# Side-chain substitutions in a minibinder for bacterial phospholipase D

Target, bacterial phospholipase D or one domain of it: MTLGVLTQLLAQSKRFIVIAAPFMQAGYGLSNGPLADALQAALQRGVNVDIVSTGRGLQTIDVAWLRQGAQGNLRLLQPRENILDEQRLGSHAKFCVVDGLSAYVGSANLTGPGLGRNLEMGLLVQGEVARQIEEFWEYSLEIELFTVMH

Starting binder, 93 residues: SNEPGVGGVMIGKIVDYTIEFDDENNKVTIDAGDDRVVVSEDDDGDAVFDLYDISDPDKPPILLIREIFDKNFINPKLLIDVIRKNGFTFIIQ

Backbone model:
Amino acid sequence: MTLGVLTQLLAQSKRFIVIAAPFMQAGYGLSNGPLADALQAALQRGVNVDIVSTGRGLQTIDVAWLRQGAQGNLRLLQPRENILDEQRLGSHAKFCVVDGLSAYVGSANLTGPGLGRNLEMGLLVQGEVARQIEEFWEYSLEIELFTVMH
Amino acid sequence: SNEPGVGGVMIGKIVDYTIEFDDENNKVTIDAGDDRVVVSEDDDGDAVFDLYDISDPDKPPILLIREIFDKNFINPKLLIDVIRKNGFTFIIQ
């Protein structure tokens, strides 16, 4: 289950988390529950956290609650140019990078007749690919592909 | 061809798998039960993740998910090298 894998990655974090669904309108699991608890705990440990979603997705997040006792920095970000970023990052893409060492990269899609079913595939990797994803994220911020929402 | 010794996990079940690397086309195919995952490089050099349903051997594989990632986000040559050297964990749900 993707929720369990992501929760474990966040719980093991020591330095930096990016958790992102840049073009999806729902901030699934971040308003309350295991992911939100793990993010709050990480912030309290001094881990820096970037949460990336659409503006609607970000509105579901209780920022004040996440920041309770935080010693790390929390940033909420959304894409500046949705069309270009969708073509480059995938319209249903999710990714999570922890400490530049472990990463989840996935996609969710509605498939089948009736469009009532969500299907998700993801890949969990460690090592150099996770570092590349973190470097890409840092570069994307440097060239202002995303807007920080305060 | 299969390359024994590379470890892999499909979340939700422990299954036998086969893995085939096609180095000429920068492609890896992983079959596990009814699922086929293909990681490849497209003509623009971008990484392509495909999930197919292969449950019916008498029919063509059915594409369920395709996602294309910019090569600067996920380099397909690097990703396939990591899968070869370190193995993989796929999550399908």
């Amino acid at each position: 289950m993707t929720l369990g894998v992501l929760t474990q990655l966040l719980a093991q974090s020591k330095r930096f988390i990016v958790i992102a669904a840049p073009f999806m309108q729902a901030g699934y699991g971040l308003s309350n529950g295991p992911l939100a608890d793990a993010l709050q705990a990480a912030l309290q440990r001094g881990v820096n956290v970037d949460i990336v979603s659409t503006g609607r997705g970000l509105q579901t997040i209780d920022v004040a609650w996440l920041r309770q006792g935080a010693q790390g920095n929390l940033r909420l970000l959304q894409p500046r140019e949705n069309i270009l970023d969708e073509q480059r990052l995938g319209s249903h893409a999710k990714f999570c990078v922890v400490d530049g060492l472990s990463a989840y990269v996935g996609s969710a899609n509605l498939t089948g007749p009736g469009l009532g079913r969500n299907l998700e595939m993801g890949l969990l990797v460690q090592g150099e690919v996770a570092r590349q994803i973190e470097e890409f994220w840092e570069y994307s911020l440097e060239i202002e592909l995303f807007t920080v929402m305060h | 061809s299969n390359e024994p010794g590379v470890g892999g996990v499909m979340i939700g079940k422990i299954v036998d798998y086969t893995i085939e690397f096609d180095d000429e086309n920068n492609k890896v195919t992983i079959d596990a039960g009814d699922d086929r995952v293909v990681v490849s490089e497209d003509d623009d050099g971008d990484a392509v993740f495909d999930l197919y349903d292969i449950s019916d051997p008498d029919k063509p594989p059915i594409l369920l998910i395709r996602e294309i990632f910019d090569k600067n986000f996920i380099n397909p040559k690097l990703l396939i090298d990591v899968i070869r050297k370190n193995g993989f964990t796929f999550i399908i749900q």

The site centers on a target strand running from Glu120 to Gln126. The binder's last strand pairs with it through backbone hydrogen bonds, while binder side chains cover a hydrophobic surface that includes target Val105, Leu119, Met121, Leu123, Val129 and Ile133. All structures and outcomes here come from computation, and none is measured.

## Trial 1: Ile91Leu

Binder Ile91, on the pairing strand, rests against target Thr2, Val5 and Tyr104 and shares a backbone hydrogen bond with Gly122. Is Ile91Leu predicted to give a stronger binder, a weaker one, or no change?

Result: No predicted change, so Ile91 stays. Leucine keeps only the Tyr104 contact and the backbone bond, and some contacts elsewhere lapse. Preserved strand pairing may explain the tolerance.

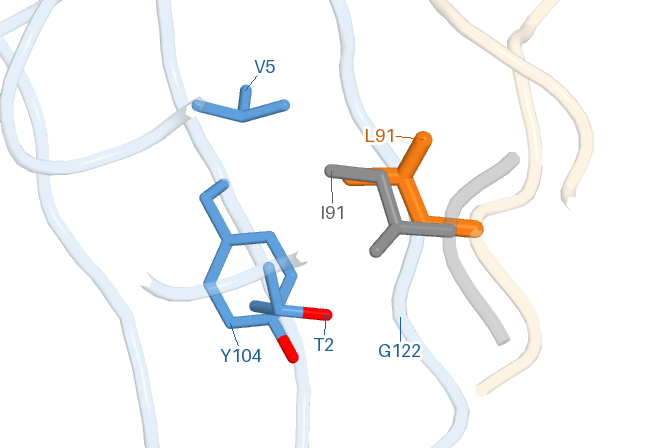
Ile91Leu near target Thr2, Val5, Tyr104 and Gly122, with the old side chain gray, the new one orange and target residues blue. Dashes in these pictures mark polar contacts in a single prediction; the description keeps to bonds found in a majority of the models.

## Trial 2: Gln93Asn

The binder's terminal Gln93 touches target Met1, hydrogen-bonds to Thr2's side chain and backbone, and pairs with Glu120's backbone. Is Gln93Asn likely to gain or lose affinity?

Result: Likely neither; predicted affinity holds, and Gln93 stays. The shorter amide packs less but still bonds to Thr2's side chain and Glu120's backbone, which apparently suffices.

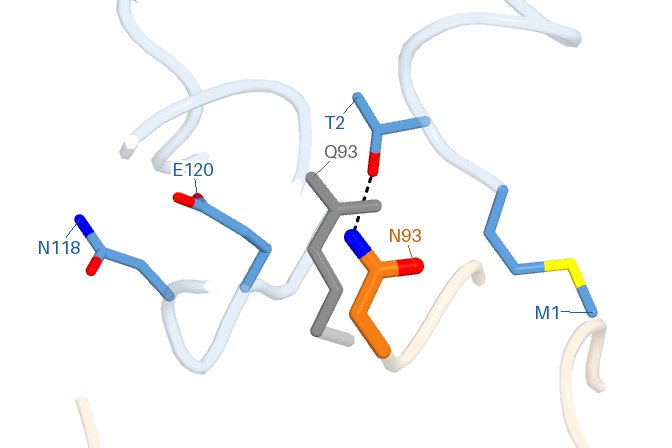
Gln93Asn beside target Met1, Thr2 and Glu120.

## Trial 3: Leu79Met

Leu79, in the binder's helix, lies against target Leu123, Val125 and Val129. Does Leu79Met weaken predicted binding?

Result: No, modelled binding looks unaffected, and Leu79 stays. Methionine retains Leu123 and Val129, although the Val125 contact and some others elsewhere disappear. A flexible hydrophobic side chain seems an adequate replacement.

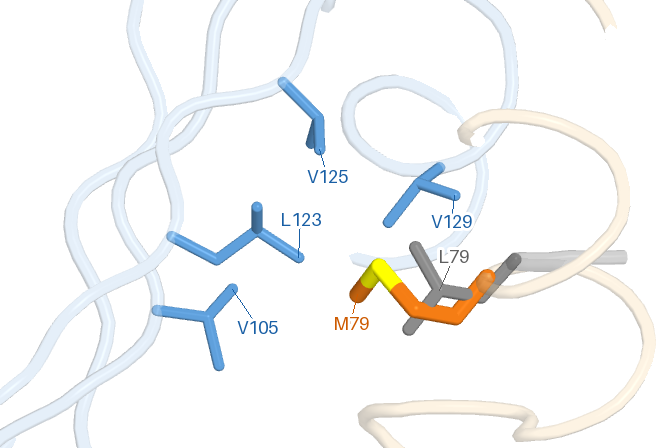
Leu79Met among target Val105, Leu123, Val125 and Val129.

## Trial 4: Gly87Gln

Binder Gly87, in the loop before the pairing strand, makes no lasting target contact. Is Gly87Gln a predicted gain, a loss, or neutral for binding?

Result: A predicted gain, and the variant becomes the running best. Gln87 forms a backbone-to-backbone hydrogen bond with target Gln126, and binder Val82 picks up target Val125, though contacts with target Val5 and Leu89 lapse. Since glycine has the same backbone groups, glutamine probably helps by favoring a loop shape that extends the pairing.

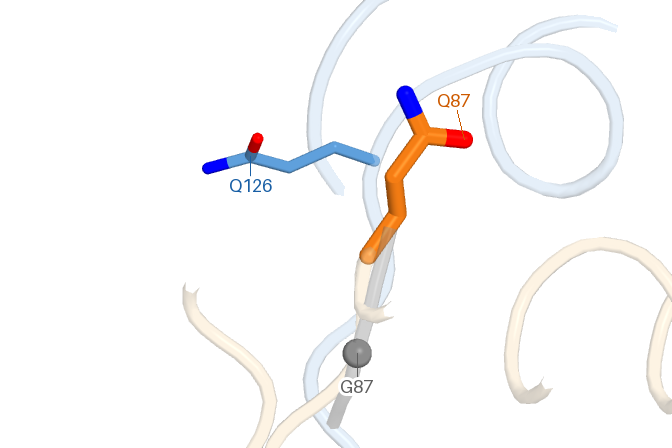
Gly87Gln near target Gln126, with the old binder superimposed on the new pose.

## Trial 5: Glu3Phe

Glu3, in the binder's opening loop, has no regular partner on the target. After Glu3Phe, is the binder expected to bind more or less avidly?

Result: More avidly, by prediction, and Phe3 joins the running best. Its ring meets target Leu9, Gln12 and Gln126. It likely buries surface around Leu9 that a charged glutamate is poorly suited to cover.

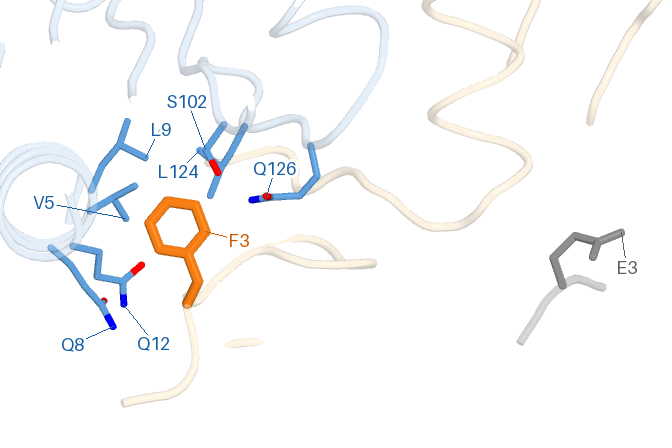
Glu3Phe near target Leu9, Gln12 and Gln126, with the old binder superimposed on the new pose.

## Trial 6: Gln87Ile

The binder's loop residue Gln87 shares a backbone hydrogen bond with target Gln126. Does Gln87Ile come out as a stronger binder, a weaker one, or unchanged in the prediction?

Result: A far weaker predicted binder, so Gln87 stays. The variant cannot be placed reliably on the target, leaving its contacts unknown. Isoleucine branches next to the backbone and may resist a loop shape open to both glycine and glutamine.

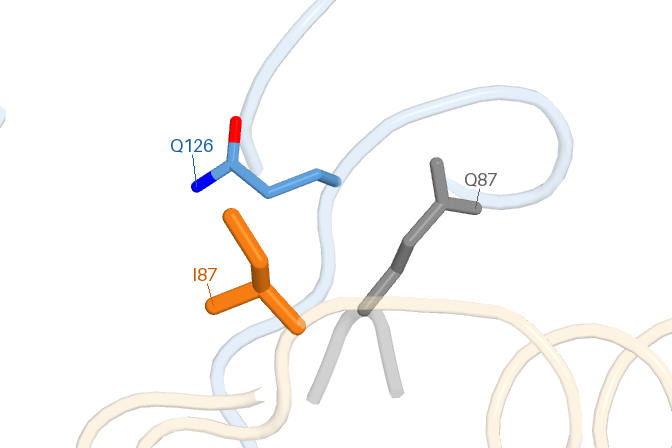
Gln87Ile near target Gln126, with the variant superimposed on the earlier design's pose.

## Trial 7: Gln93Lys

In the running best, binder Gln93 hydrogen-bonds to target Thr2 and pairs with Glu120's backbone. Is Gln93Lys likely to gain or lose affinity?

Result: It is predicted to lose affinity, and Gln93 stays. Lysine keeps the backbone pairing and adds a salt bridge to Glu120, but the Thr2 bonds vanish and binder Ile91 leaves target Met1. Because the tolerated asparagine keeps a Thr2 bond, that bond may be worth more than the salt bridge.

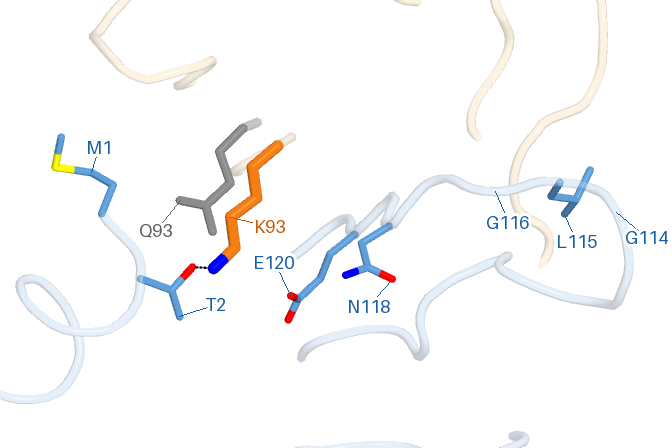
Gln93Lys beside target Met1, Thr2, Asn118 and Glu120.

## Trial 8: Phe90Asn

Binder Phe90, on the pairing strand, presses against target Met121 and Leu123. Does Phe90Asn weaken predicted binding?

Result: Yes, predicted binding falls sharply, and Phe90 stays. No trustworthy arrangement of the complex emerges. A small polar amide probably cannot replace the ring's coverage of these hydrophobic residues.

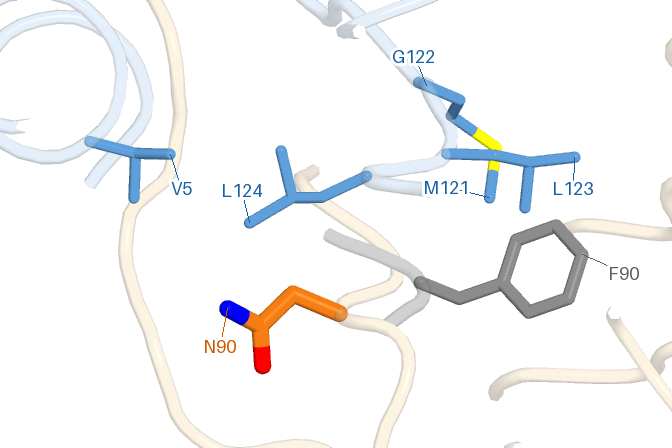
Phe90Asn near target Met121, Gly122, Leu123 and Leu124.

## Trial 9: Phe69Leu

Phe69, on the binder's sixth strand, contacts target Val105 in the running best. Does Phe69Leu count as a gain, a loss, or neutral for computed binding?

Result: Neutral in the prediction, so Phe69 stays. Leucine only grazes target His92 and Val105, while binder Ile74 gains target Val129. The aromatic ring appears dispensable here.

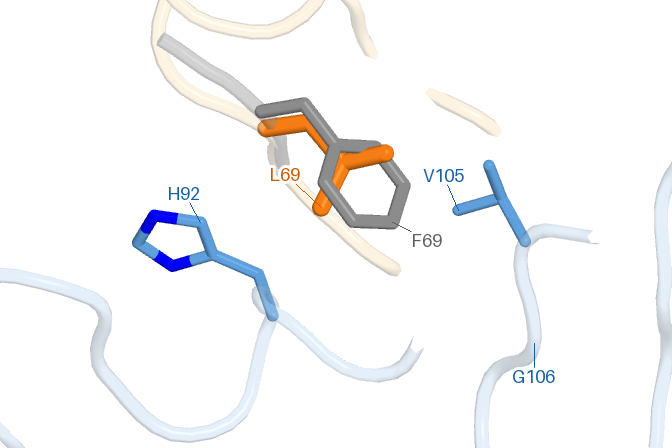
Phe69Leu near target His92, Val105 and Gly106.

## Trial 10: Phe90His

Binder Phe90 covers target Met121 and Leu123 from the pairing strand. After Phe90His, is the binder expected to bind more or less avidly?

Result: Far less avidly, by prediction, and Phe90 stays. The modelled placement is too uncertain to show contacts. Histidine is aromatic but smaller and more polar, so together with asparagine it suggests that this position needs hydrophobic bulk.

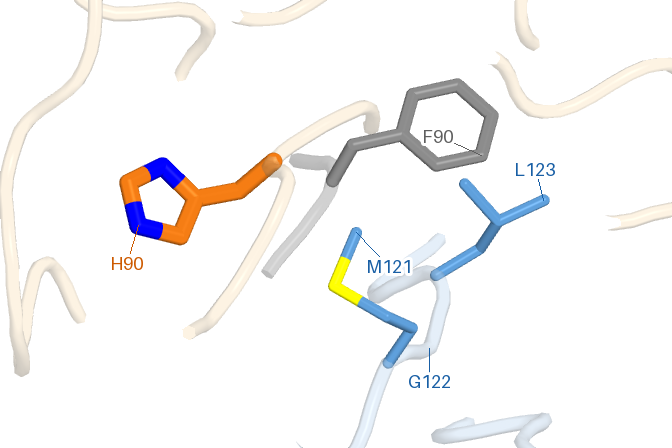
Phe90His beside target Met121, Gly122 and Leu123.

## Trial 11: Asp35Tyr

Asp35, on the binder's fourth strand, does not consistently touch the target. Is Asp35Tyr predicted to make a stronger binder, a weaker one, or no difference?

Result: A stronger predicted binder, and Tyr35 enters the running best. Tyrosine merely brushes target Leu119, too little to explain the gain. Removing a carboxylate near a hydrophobic surface may contribute.

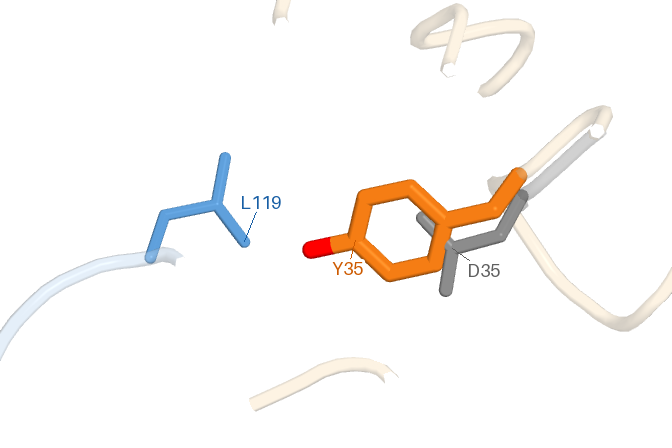
Asp35Tyr near target Leu119.

## Trial 12: Pro4Thr

Pro4, in the binder's opening loop, leans on target Leu124. Is Pro4Thr likely to gain or lose affinity?

Result: Likely neither; computed affinity holds, and Pro4 stays. Threonine finds no lasting contact, and binder Met10 and Ile91 both lose target Met1. These contacts seem to contribute little.

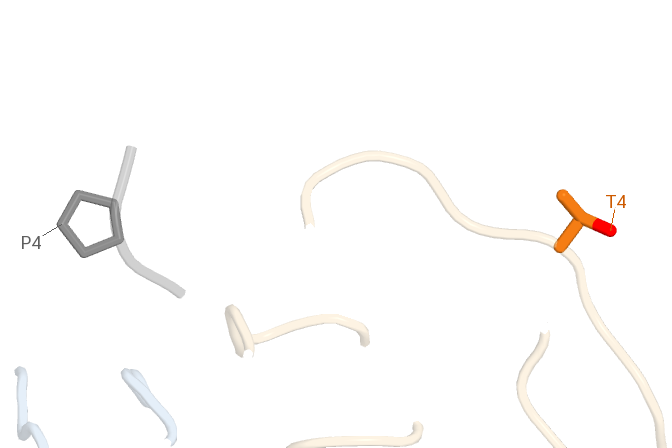
Pro4Thr, with the old binder superimposed on the new pose and no target residue close enough to draw.

## Trial 13: Phe73Leu

Phe73, in a binder loop, nestles among target Leu89, Phe95, Ile133 and Phe136. Does Phe73Leu weaken predicted binding?

Result: No, modelled binding looks much the same, and Phe73 stays. Leucine keeps Phe95 and Ile133, while binder Phe49 gains target Val105. Partial hydrophobic coverage of this patch may be enough.

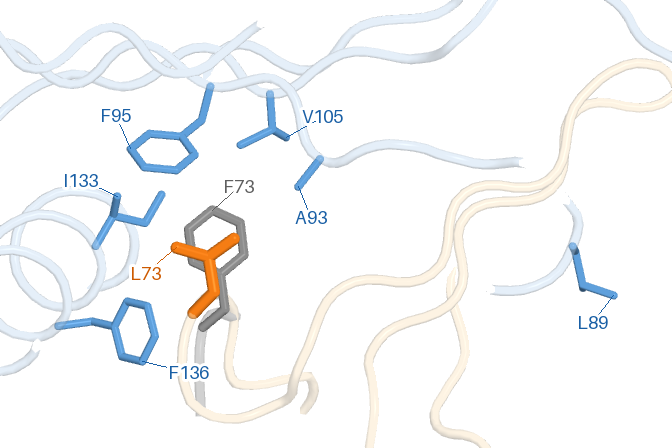
Phe73Leu among target Leu89, Phe95, Ile133 and Phe136.

## Trial 14: Tyr35Arg

The binder's strand residue Tyr35 lightly touches target Leu119. Is Tyr35Arg a predicted gain, a loss, or neutral for binding?

Result: Predicted neutral, so Tyr35 stays. Arginine makes no persistent target contact yet does about as well. This suggests that the earlier gain owes more to removing aspartate than to adding a ring.

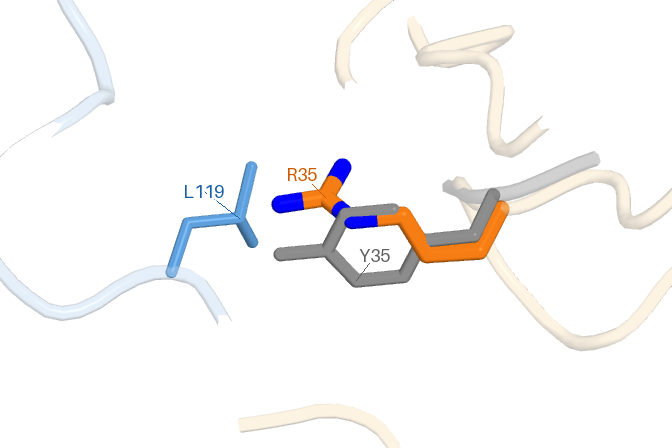
Tyr35Arg near target Leu119.

## Trial 15: Phe49Val

Phe49, on the binder's fifth strand, sits against target Leu123. After Phe49Val, is the binder expected to bind more or less avidly?

Result: More avidly, by prediction, and Val49 joins the running best. Valine contacts target Met121 instead, while binder Ile74 gains target Val129 and binder Val82 loses target Val125. The smaller side chain may let the surfaces settle together, though the contacts alone do not establish this.

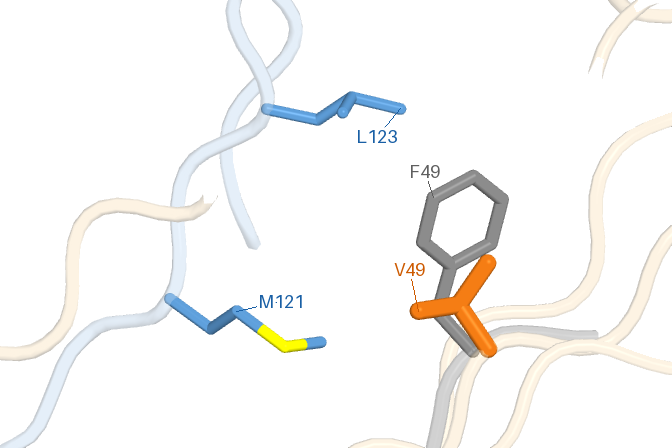
Phe49Val beside target Met121 and Leu123.

## The overall best design

The best design carries Glu3Phe, Asp35Tyr, Phe49Val and Gly87Gln. It is predicted to bind far better than the start, with a confidently modelled interface.

Its sequence: SNFPGVGGVMIGKIVDYTIEFDDENNKVTIDAGDYRVVVSEDDDGDAVVDLYDISDPDKPPILLIREIFDKNFINPKLLIDVIRKNQFTFIIQ

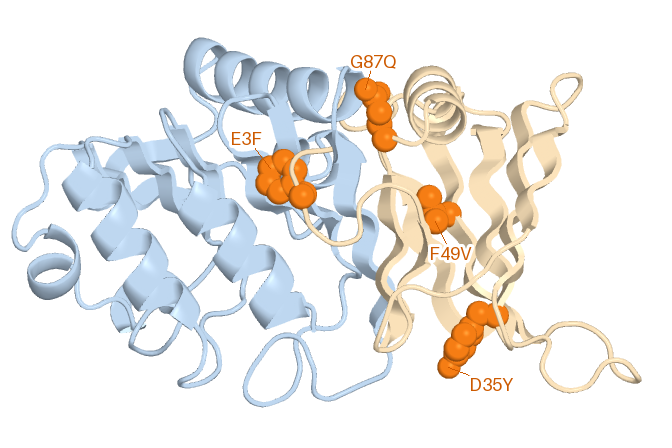
The whole final complex, with the target pale blue, the binder pale orange and side chains that differ from the start as orange spheres.

## What this target wants from a binder

The predictions favor backbone pairing of binder positions 87, 89, 91 and 93 with target Gln126, Leu124, Gly122 and Glu120. Along this stretch they favor glutamine at 87, a large hydrophobic phenylalanine at 90 over target Met121 and Leu123, and an amide at 93 that reaches target Thr2.

Around the strand, they favor hydrophobic coverage, with binder Phe3 against target Leu9 and valine over phenylalanine at binder position 49. Binder positions 69, 73 and 91 each accept leucine, and 79 accepts methionine. Binder Leu51, Leu64, Ile65 and Ile74 also cover the hydrophobic surface, but no trial tests them.

In the binder, the predictions argue most strongly against polar asparagine or histidine at 90 and branched isoleucine at 87. They also disfavor lysine at 93, despite its salt bridge, and aspartate at 35, where tyrosine and arginine serve about equally well.